# A nanobody against a Curvibacter 4-oxalocrotonate tautomerase-like protein

Target, a 4-oxalocrotonate tautomerase-like domain-containing protein, possibly one domain of it: MTSMHLQVAPLQNPERYPLLAQALTDLAERFLGGAPETVTVVIDDLPAARWYVAGRPVDRPAALLHVRLPAGQVGDGPQAEFMAQALRVLQRQLGHGEPLAMGSSVTLTEVPLRHRVSCEVAAPLMHGMT

Starting nanobody: QVQLVESGGGLVQAGGSLRLSCGASGTSFIFNRMGWYRQASGKQRELVASITNEGRTYYADSVKGRFTISRDNAKNTVYLQMNSLKPEDTAVYYCKATYYDDDGKRDYWGQGTQVTVSS

Predicted structure:
């Protein structure tokens, strides 16, 4: 299962967030192999005044995308392609043809399955026969 | 025009087995992901299992250890081996295939095959 946390600045038009979430979900399906139903995207937005690069508030759109995926299931090539395409989506949607603020990034972290529990993988609570 | 055709559904007793097949026609490309969904009467359609063109699989918790998905890329066909069937597995089973190219994502659905598990 793949989960994503996207932080953006400045605040975006609310109509943009569903489009970003869908585009990132499609990239996970295409390059990371996850079914869309198993992908979670959480989006946080911030005022530009709370996003700092080199000790200064950003003067252009900024984004940090952190993706957690199951360890050992996706090779380096597909992961690199996901990161490149995700960054392009963020630049296109947030930057409007201009580069994002310095330090904007896409990061992938592999997580062993034994280090993660989610609502969908919780064991059935069958108490034996009643 | 791309068509997905499911087969292998039917009536089976609890504890029995069925093997579903889904063949794609009207295309020579290899789908990025193929999968099986099911819809029980009065419920939403849910993902059961999926498999990528590289062989990576996913299973819903309710079917892990009982169902096995596989595919034959040369035949553009996906299979679902269903063992230890339970009445709760009763549903219409749908095949889905997803393809990506430079123009975007394309989803294809089969018409479904009924699986009925009697107690």
């Amino acid at each position: 299962m793949t989960s994503m946390h996207l932080q953006v600045a400045p605040l975006q038009n609310p109509e943009r967030y569903p489009l970003l979430a869908q585009a990132l979900t499609d990239l996970a399906e295409r390059f990371l192999g996850g079914a869309p139903e198993t992908v979670t995207v959480v989006i946080d937005d911030l005022p530009a005044a709370r996003w700092y690069v080199a000790g200064r508030p950003v003067d252009r759109p900024a984004a940090l995308l952190h993706v957690r995926l199951p360890a050992g299931q996706v090779g380096d090539g597909p992961q690199a392609e996901f990161m490149a395409q995700a960054l392009r989506v963020l630049q296109r949607q947030l930057g409007h043809g201009e580069p994002l603020a310095m330090g904007s990034s896409v990061t992938l972290t592999e997580v062993p399955l034994r280090h993660r529990v989610s609502c969908e993988v919780a064991a059935p609570l069958m108490h034996g026969m009643t | 025009q791309v068509q997905l055709v499911e087969s292998g559904g039917g009536l089976v007793q609890a504890g029995g087995s069925l093997r579903l097949s889904c063949g794609a026609s009207g295309t020579s490309f290899i789908f990025n992901r193929m999968g099986w969904y099911r819809q029980a009467s009065g419920k939403q359609r849910e993902l059961v299992a999926s498999i990528t063109n590289e062989g990576r699989t996913y299973y819903a918790d309710s079917v892990k250890g009982r169902f096995t998905i596989s595919r034959d890329n040369a035949k553009n066909t996906v299979y679902l081996q269903m063992n230890s069937l339970k009445p709760e597995d009763t549903a219409v089973y749908y095949c889905k295939a997803t393809y990506y190219d430079d123009d975007g994502k394309r989803d294809y659905w089969g018409q479904g095959t009924q699986v009925t598990v009697s107690s």

The site combined the target's helical residues Q22, D26, E29, R30 and P36 to T38 with loop residues including G33 to A35, Q73 and V74. Numbering runs sequentially along each chain, not by an antibody scheme. All structures and binding outcomes here were predicted by computer, not measured.

Every replacement was in the binder, and each candidate was compared with the baseline, the best design up to that point.

## The helix face and the neighboring loops

The first candidate combined N32→K in CDR1 with Y100→W in CDR3 and was expected to hurt binding. Y100 had rested against target D26, E29 and R30, hydrogen-bonding to E29 and the D26 backbone. Tryptophan kept only the packing against E29 and R30, while K32 grazed R30, which N32 had not steadily reached. Losing the tyrosine's hydrogen bonds was a plausible cause, though the lysine may have contributed.

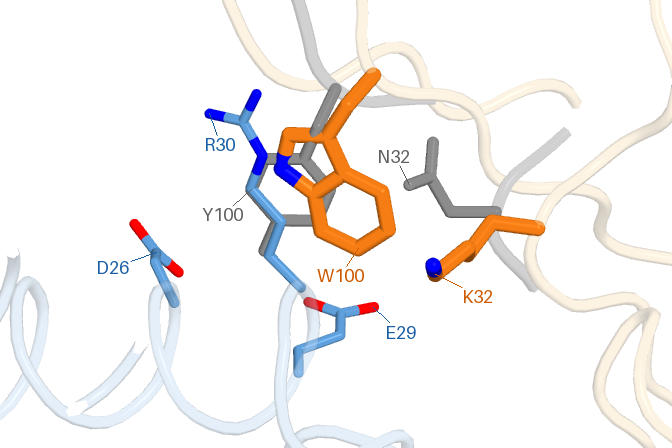
Y100→W and N32→K near target D26, E29 and R30, with old side chains gray, new ones orange and target residues blue. Throughout, dashed lines are the polar contacts of just the one model drawn; the description keeps to bonds found in a majority of the models.

Y58→E in CDR2 together with Y100→R was expected to hurt badly. No reliable binding arrangement emerged. The pair removed the rings lying against target T38 and the D26 to R30 stretch, and any attraction of arginine to the acids there apparently could not compensate.

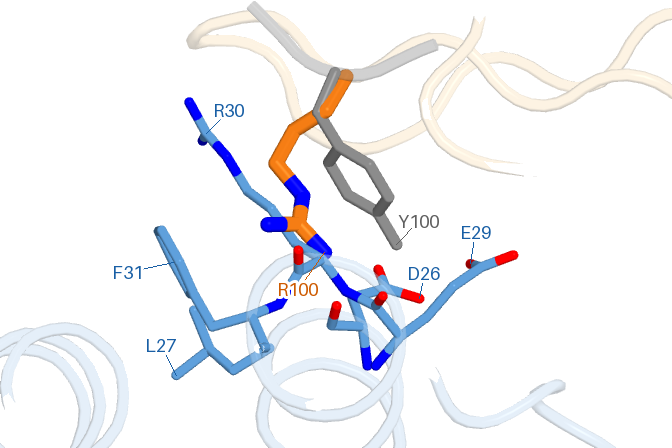
Y100→R overlaid on the baseline pose, near target D26, E29 and R30.

Next came R56→I in CDR2 with R106→Y in CDR3, which was expected to help. R56 had hydrogen-bonded to the backbone of target L32 and Q73 and leaned on Q73. Isoleucine kept just the packing, so those bonds appeared dispensable. Position 106 had no lasting contact with either side chain. The contacts did not explain the gain, and neither replacement could be credited alone. Both entered the baseline.

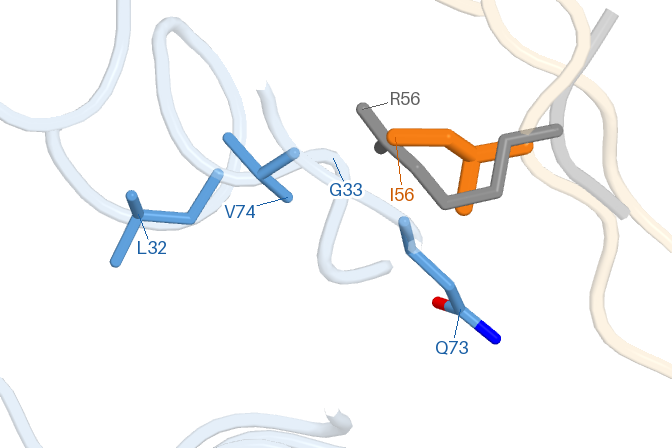
R56→I near target L32, G33, Q73 and V74.

Pairing I56→F with D101→W in CDR3 was expected to hurt severely. I56 had sat against target Q73, and D101 had only brushed R30. With large aromatic groups at both positions, the model could not place the binder reliably, perhaps because of crowding.

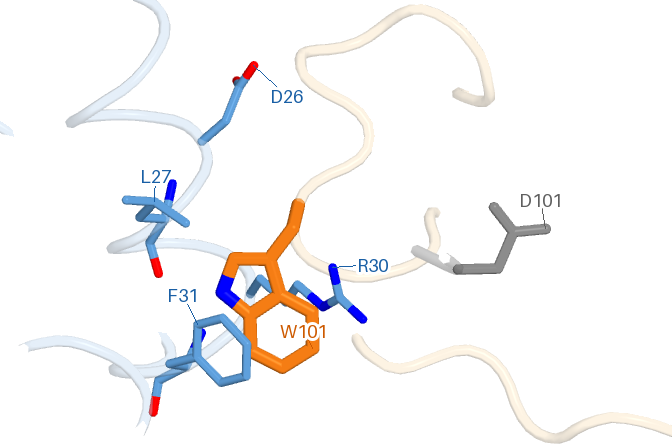
D101→W overlaid on the baseline pose, near target D26, R30 and F31.

N32→Y with K105→N in CDR3 was also expected to do great harm. In this baseline N32 skimmed target R30, whereas K105 formed salt bridges with D26 and E29. The candidate had no dependable docked position. A short, neutral asparagine could not reproduce that charge pairing, although the added tyrosine might also have interfered.

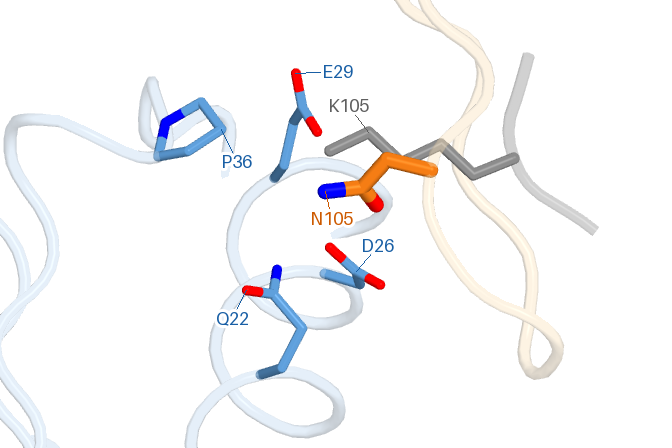
K105→N overlaid on the baseline pose, near target Q22, D26 and E29.

## The CDR2 edge and the residues around target E29 and R30

On its own, E54→L in CDR2 was expected to hurt. The glutamate had made no regular contact, and leucine now lay against target P78. That added contact did not explain the decline, but a hydrophobic group may have been poorly suited to this peripheral position.

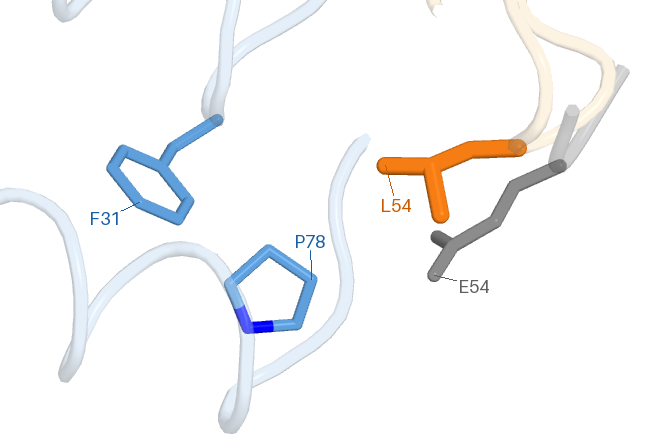
E54→L near target F31 and P78.

D101→W alone was expected to hurt greatly. Replacing an aspartate that merely brushed target R30 left no trustworthy model of the complex. Tryptophan was therefore enough to account for the earlier loss with I56→F, and the phenylalanine's own effect remained unknown.

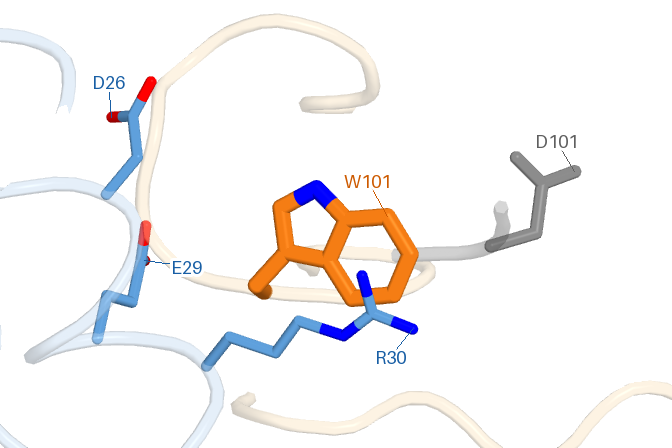
D101→W overlaid on the baseline pose, near target D26, E29 and R30.

For T98→V in CDR3, the expected harm was again large. T98 had pressed against target E29 and hydrogen-bonded to it, and with valine the binder found no convincing placement. Valine has nearly the shape of threonine, with a methyl in place of the hydroxyl, so the loss pointed to the polar bond with E29.

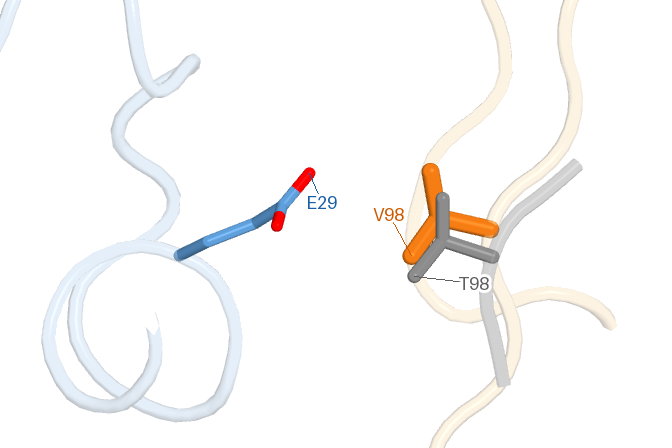
T98→V beside target E29.

D101→G was expected to make little difference, and it was not kept. The faint contact with target R30 disappeared at no evident cost. This suggested that tryptophan's problem had been what it added, rather than the removal of aspartate.

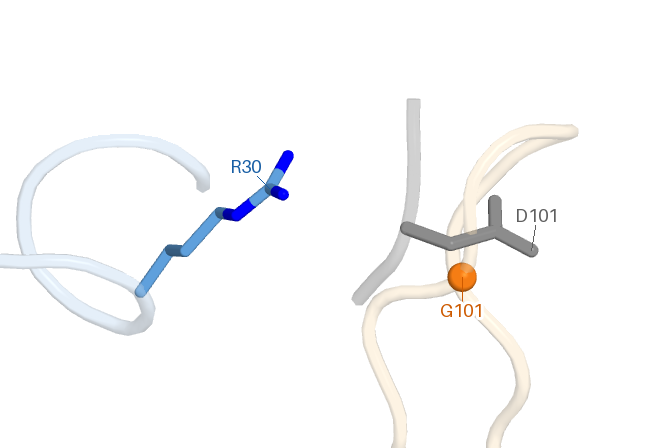
D101→G beside target R30.

The single replacement Y100→E was expected to hurt sharply. No credible pose remained once the tyrosine's packing along target D26, E29 and R30 and its hydrogen bonds were removed. Glutamate also brought negative charge toward D26 and E29, so repulsion probably compounded the loss of the ring.

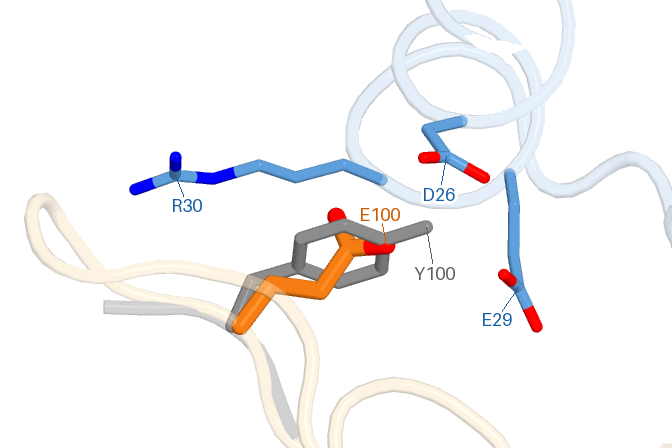
Y100→E overlaid on the baseline pose, near target D26, E29 and R30.

A candidate carrying R33→N in CDR1 and D102→E in CDR3 was expected to hurt heavily. Binder R33 had lain across target E29 and A35 and formed a salt bridge with E29, while D102 only grazed R30. The complex could no longer be modelled with confidence. Losing arginine's reach and charge seemed the likelier cause, but the replacements were not separated.

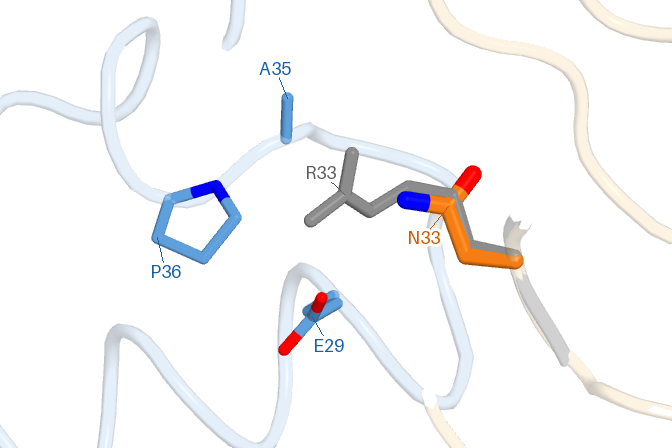
R33→N overlaid on the baseline pose, near target E29, A35 and P36.

D101→L was expected to be very harmful. As with tryptophan, the light touch on target R30 gave way to an unresolved binding arrangement. Since glycine had been tolerated, this position apparently had little room for a bulky hydrophobic side chain.

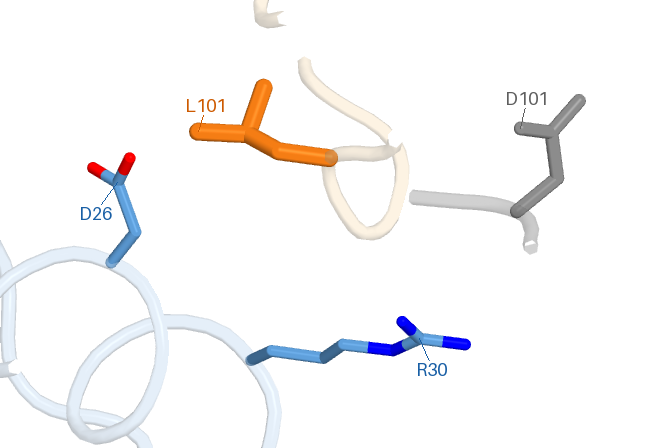
D101→L overlaid on the baseline pose, near target D26 and R30.

With E54→N, expected binding stayed about the same, and the baseline was retained. Neither side chain held a contact with the target. Taken with the leucine result, this suggested that a polar residue suited position 54, with or without a charge.

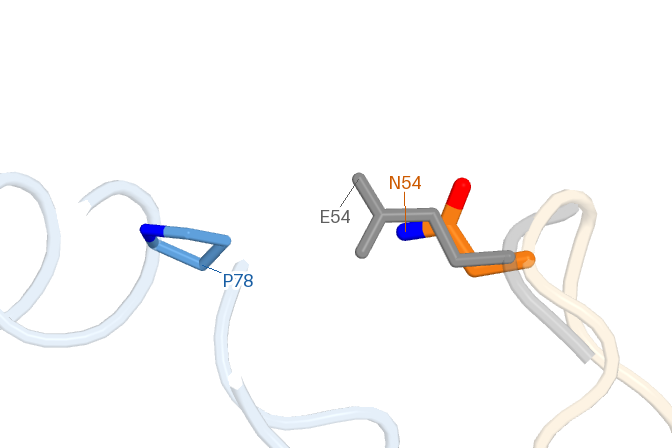
E54→N near target P78.

## The loop contacts and the CDR3 flanks

R33→L combined with Y58→F was expected to hurt a great deal. Leucine could not form the salt bridge to target E29, and phenylalanine kept the ring that had met T38 but dropped its hydroxyl. No reliable pose was found. The missing charge was the more obvious suspect, though Y58→F was never tested alone.

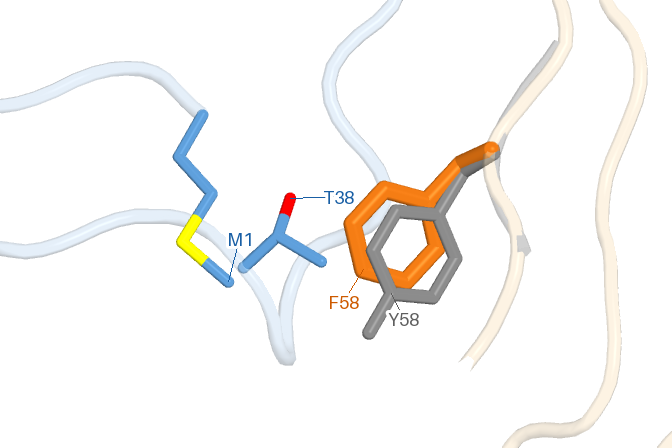
Y58→F overlaid on the baseline pose, near target M1 and T38.

The CDR3 replacement D107→V was expected to help. Neither the baseline's aspartate nor the valine touched the target consistently, so direct contacts offered no explanation. D107 had been close to target E29 in the starting model, however, and removing its charge may have eased repulsion from the acidic patch. V107 joined the baseline.

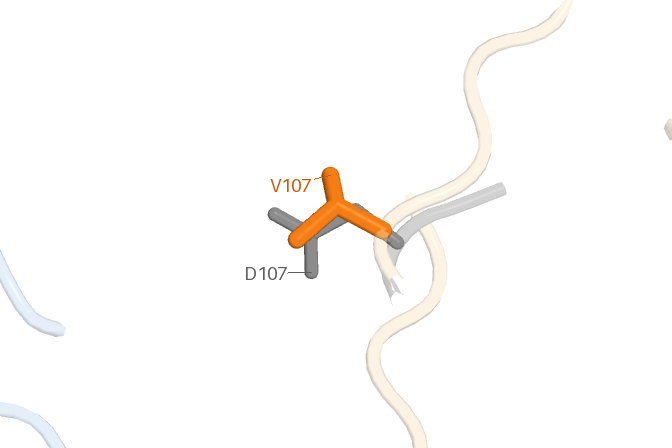
D107→V, with no target residue close enough to be drawn.

T52→Y in CDR2 plus Y100→N was expected to hurt substantially. T52 had fitted against target G33, where a tyrosine might have been too large. Asparagine could form hydrogen bonds but lacked the reach and flat surface of Y100 along target D26, E29 and R30. Either change might have explained the absence of a well-defined complex.

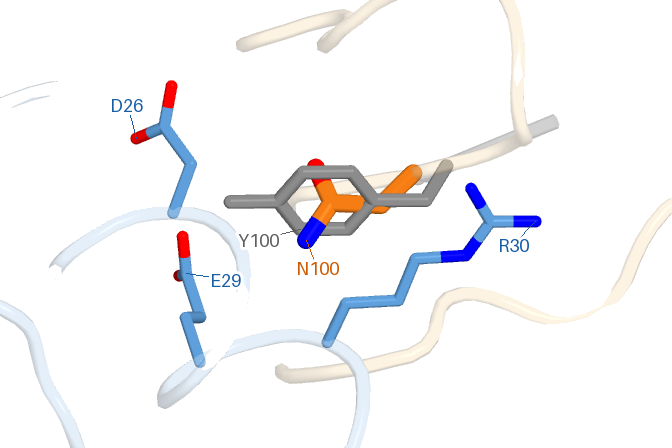
Y100→N overlaid on the baseline pose, near target D26, E29 and R30.

Large harm was expected from S50→F in CDR2 with T98→R. S50 had just reached target A35, and T98 had hydrogen-bonded to E29. The candidate could not be docked convincingly. Although arginine complements glutamate in charge, both new side chains were much larger and may not have fitted.

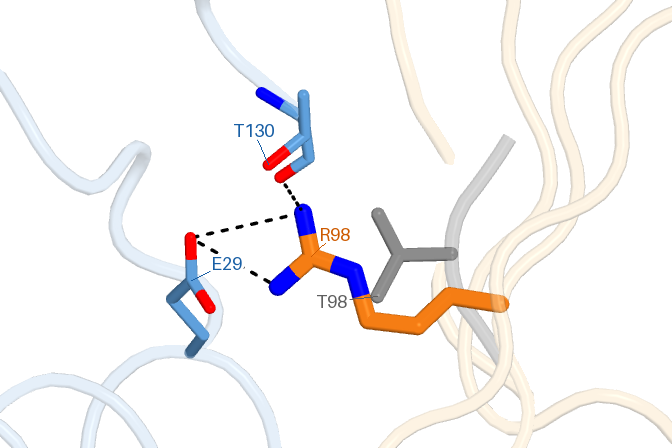
T98→R near target E29 and T130.

Y100→W together with K105→P was expected to hurt drastically. Y100 and K105 had both engaged target D26 and E29, through hydrogen bonds and salt bridges respectively, and no dependable pose survived. The earlier W100 candidate had still docked, which cast suspicion on proline's missing charge and rigid backbone, although the candidates differed elsewhere too.

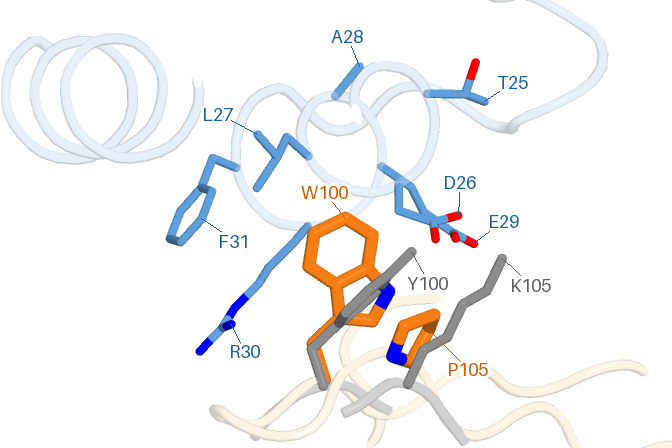
Y100→W and K105→P overlaid on the baseline pose, near target D26, E29 and R30.

## The whole interface

The best design carried R56→I, R106→Y and D107→V. It was predicted to bind far better than the starting nanobody, with moderate confidence in the modelled interface.

Final nanobody: QVQLVESGGGLVQAGGSLRLSCGASGTSFIFNRMGWYRQASGKQRELVASITNEGITYYADSVKGRFTISRDNAKNTVYLQMNSLKPEDTAVYYCKATYYDDDGKYVYWGQGTQVTVSS

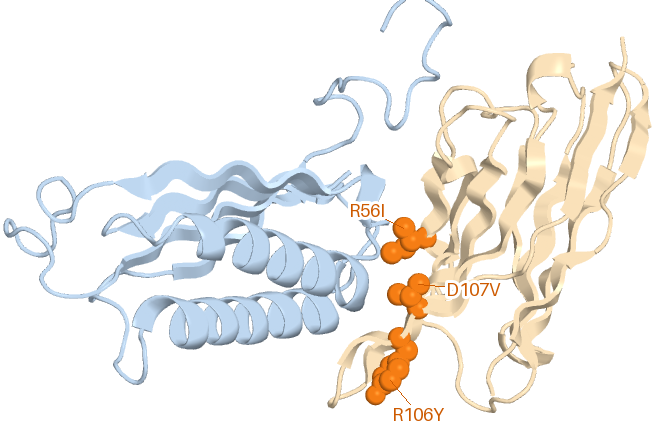
The final complex, with the target pale blue, the binder pale orange and side chains that differ from the start shown as orange spheres.

The predictions favored a binder built around target D26 and E29. It offered long, positive side chains at R33 and K105, a small hydroxyl-bearing residue at T98, and a tyrosine at 100 that both packed and hydrogen-bonded. Single replacements supported T98 and Y100 directly, whereas the case for R33 and K105 rested on paired changes.

Around that center, binder Y37 and L47 met target E37, and binder T52, I56 and Y58 met target G33, Q73 and T38, respectively. In the final model, target R30 also hydrogen-bonded to the backbone of binder D101 and formed a salt bridge with D102.

The favored pattern preserved those contacts, kept 54 polar and 101 small, and used valine at 107 along with the I56 and Y106 pair. The changes to avoid were an acid at 100, loss of the hydroxyl at 98, bulky hydrophobic groups at 101 and, less certainly, removal of the positive charges facing the target's acidic helix.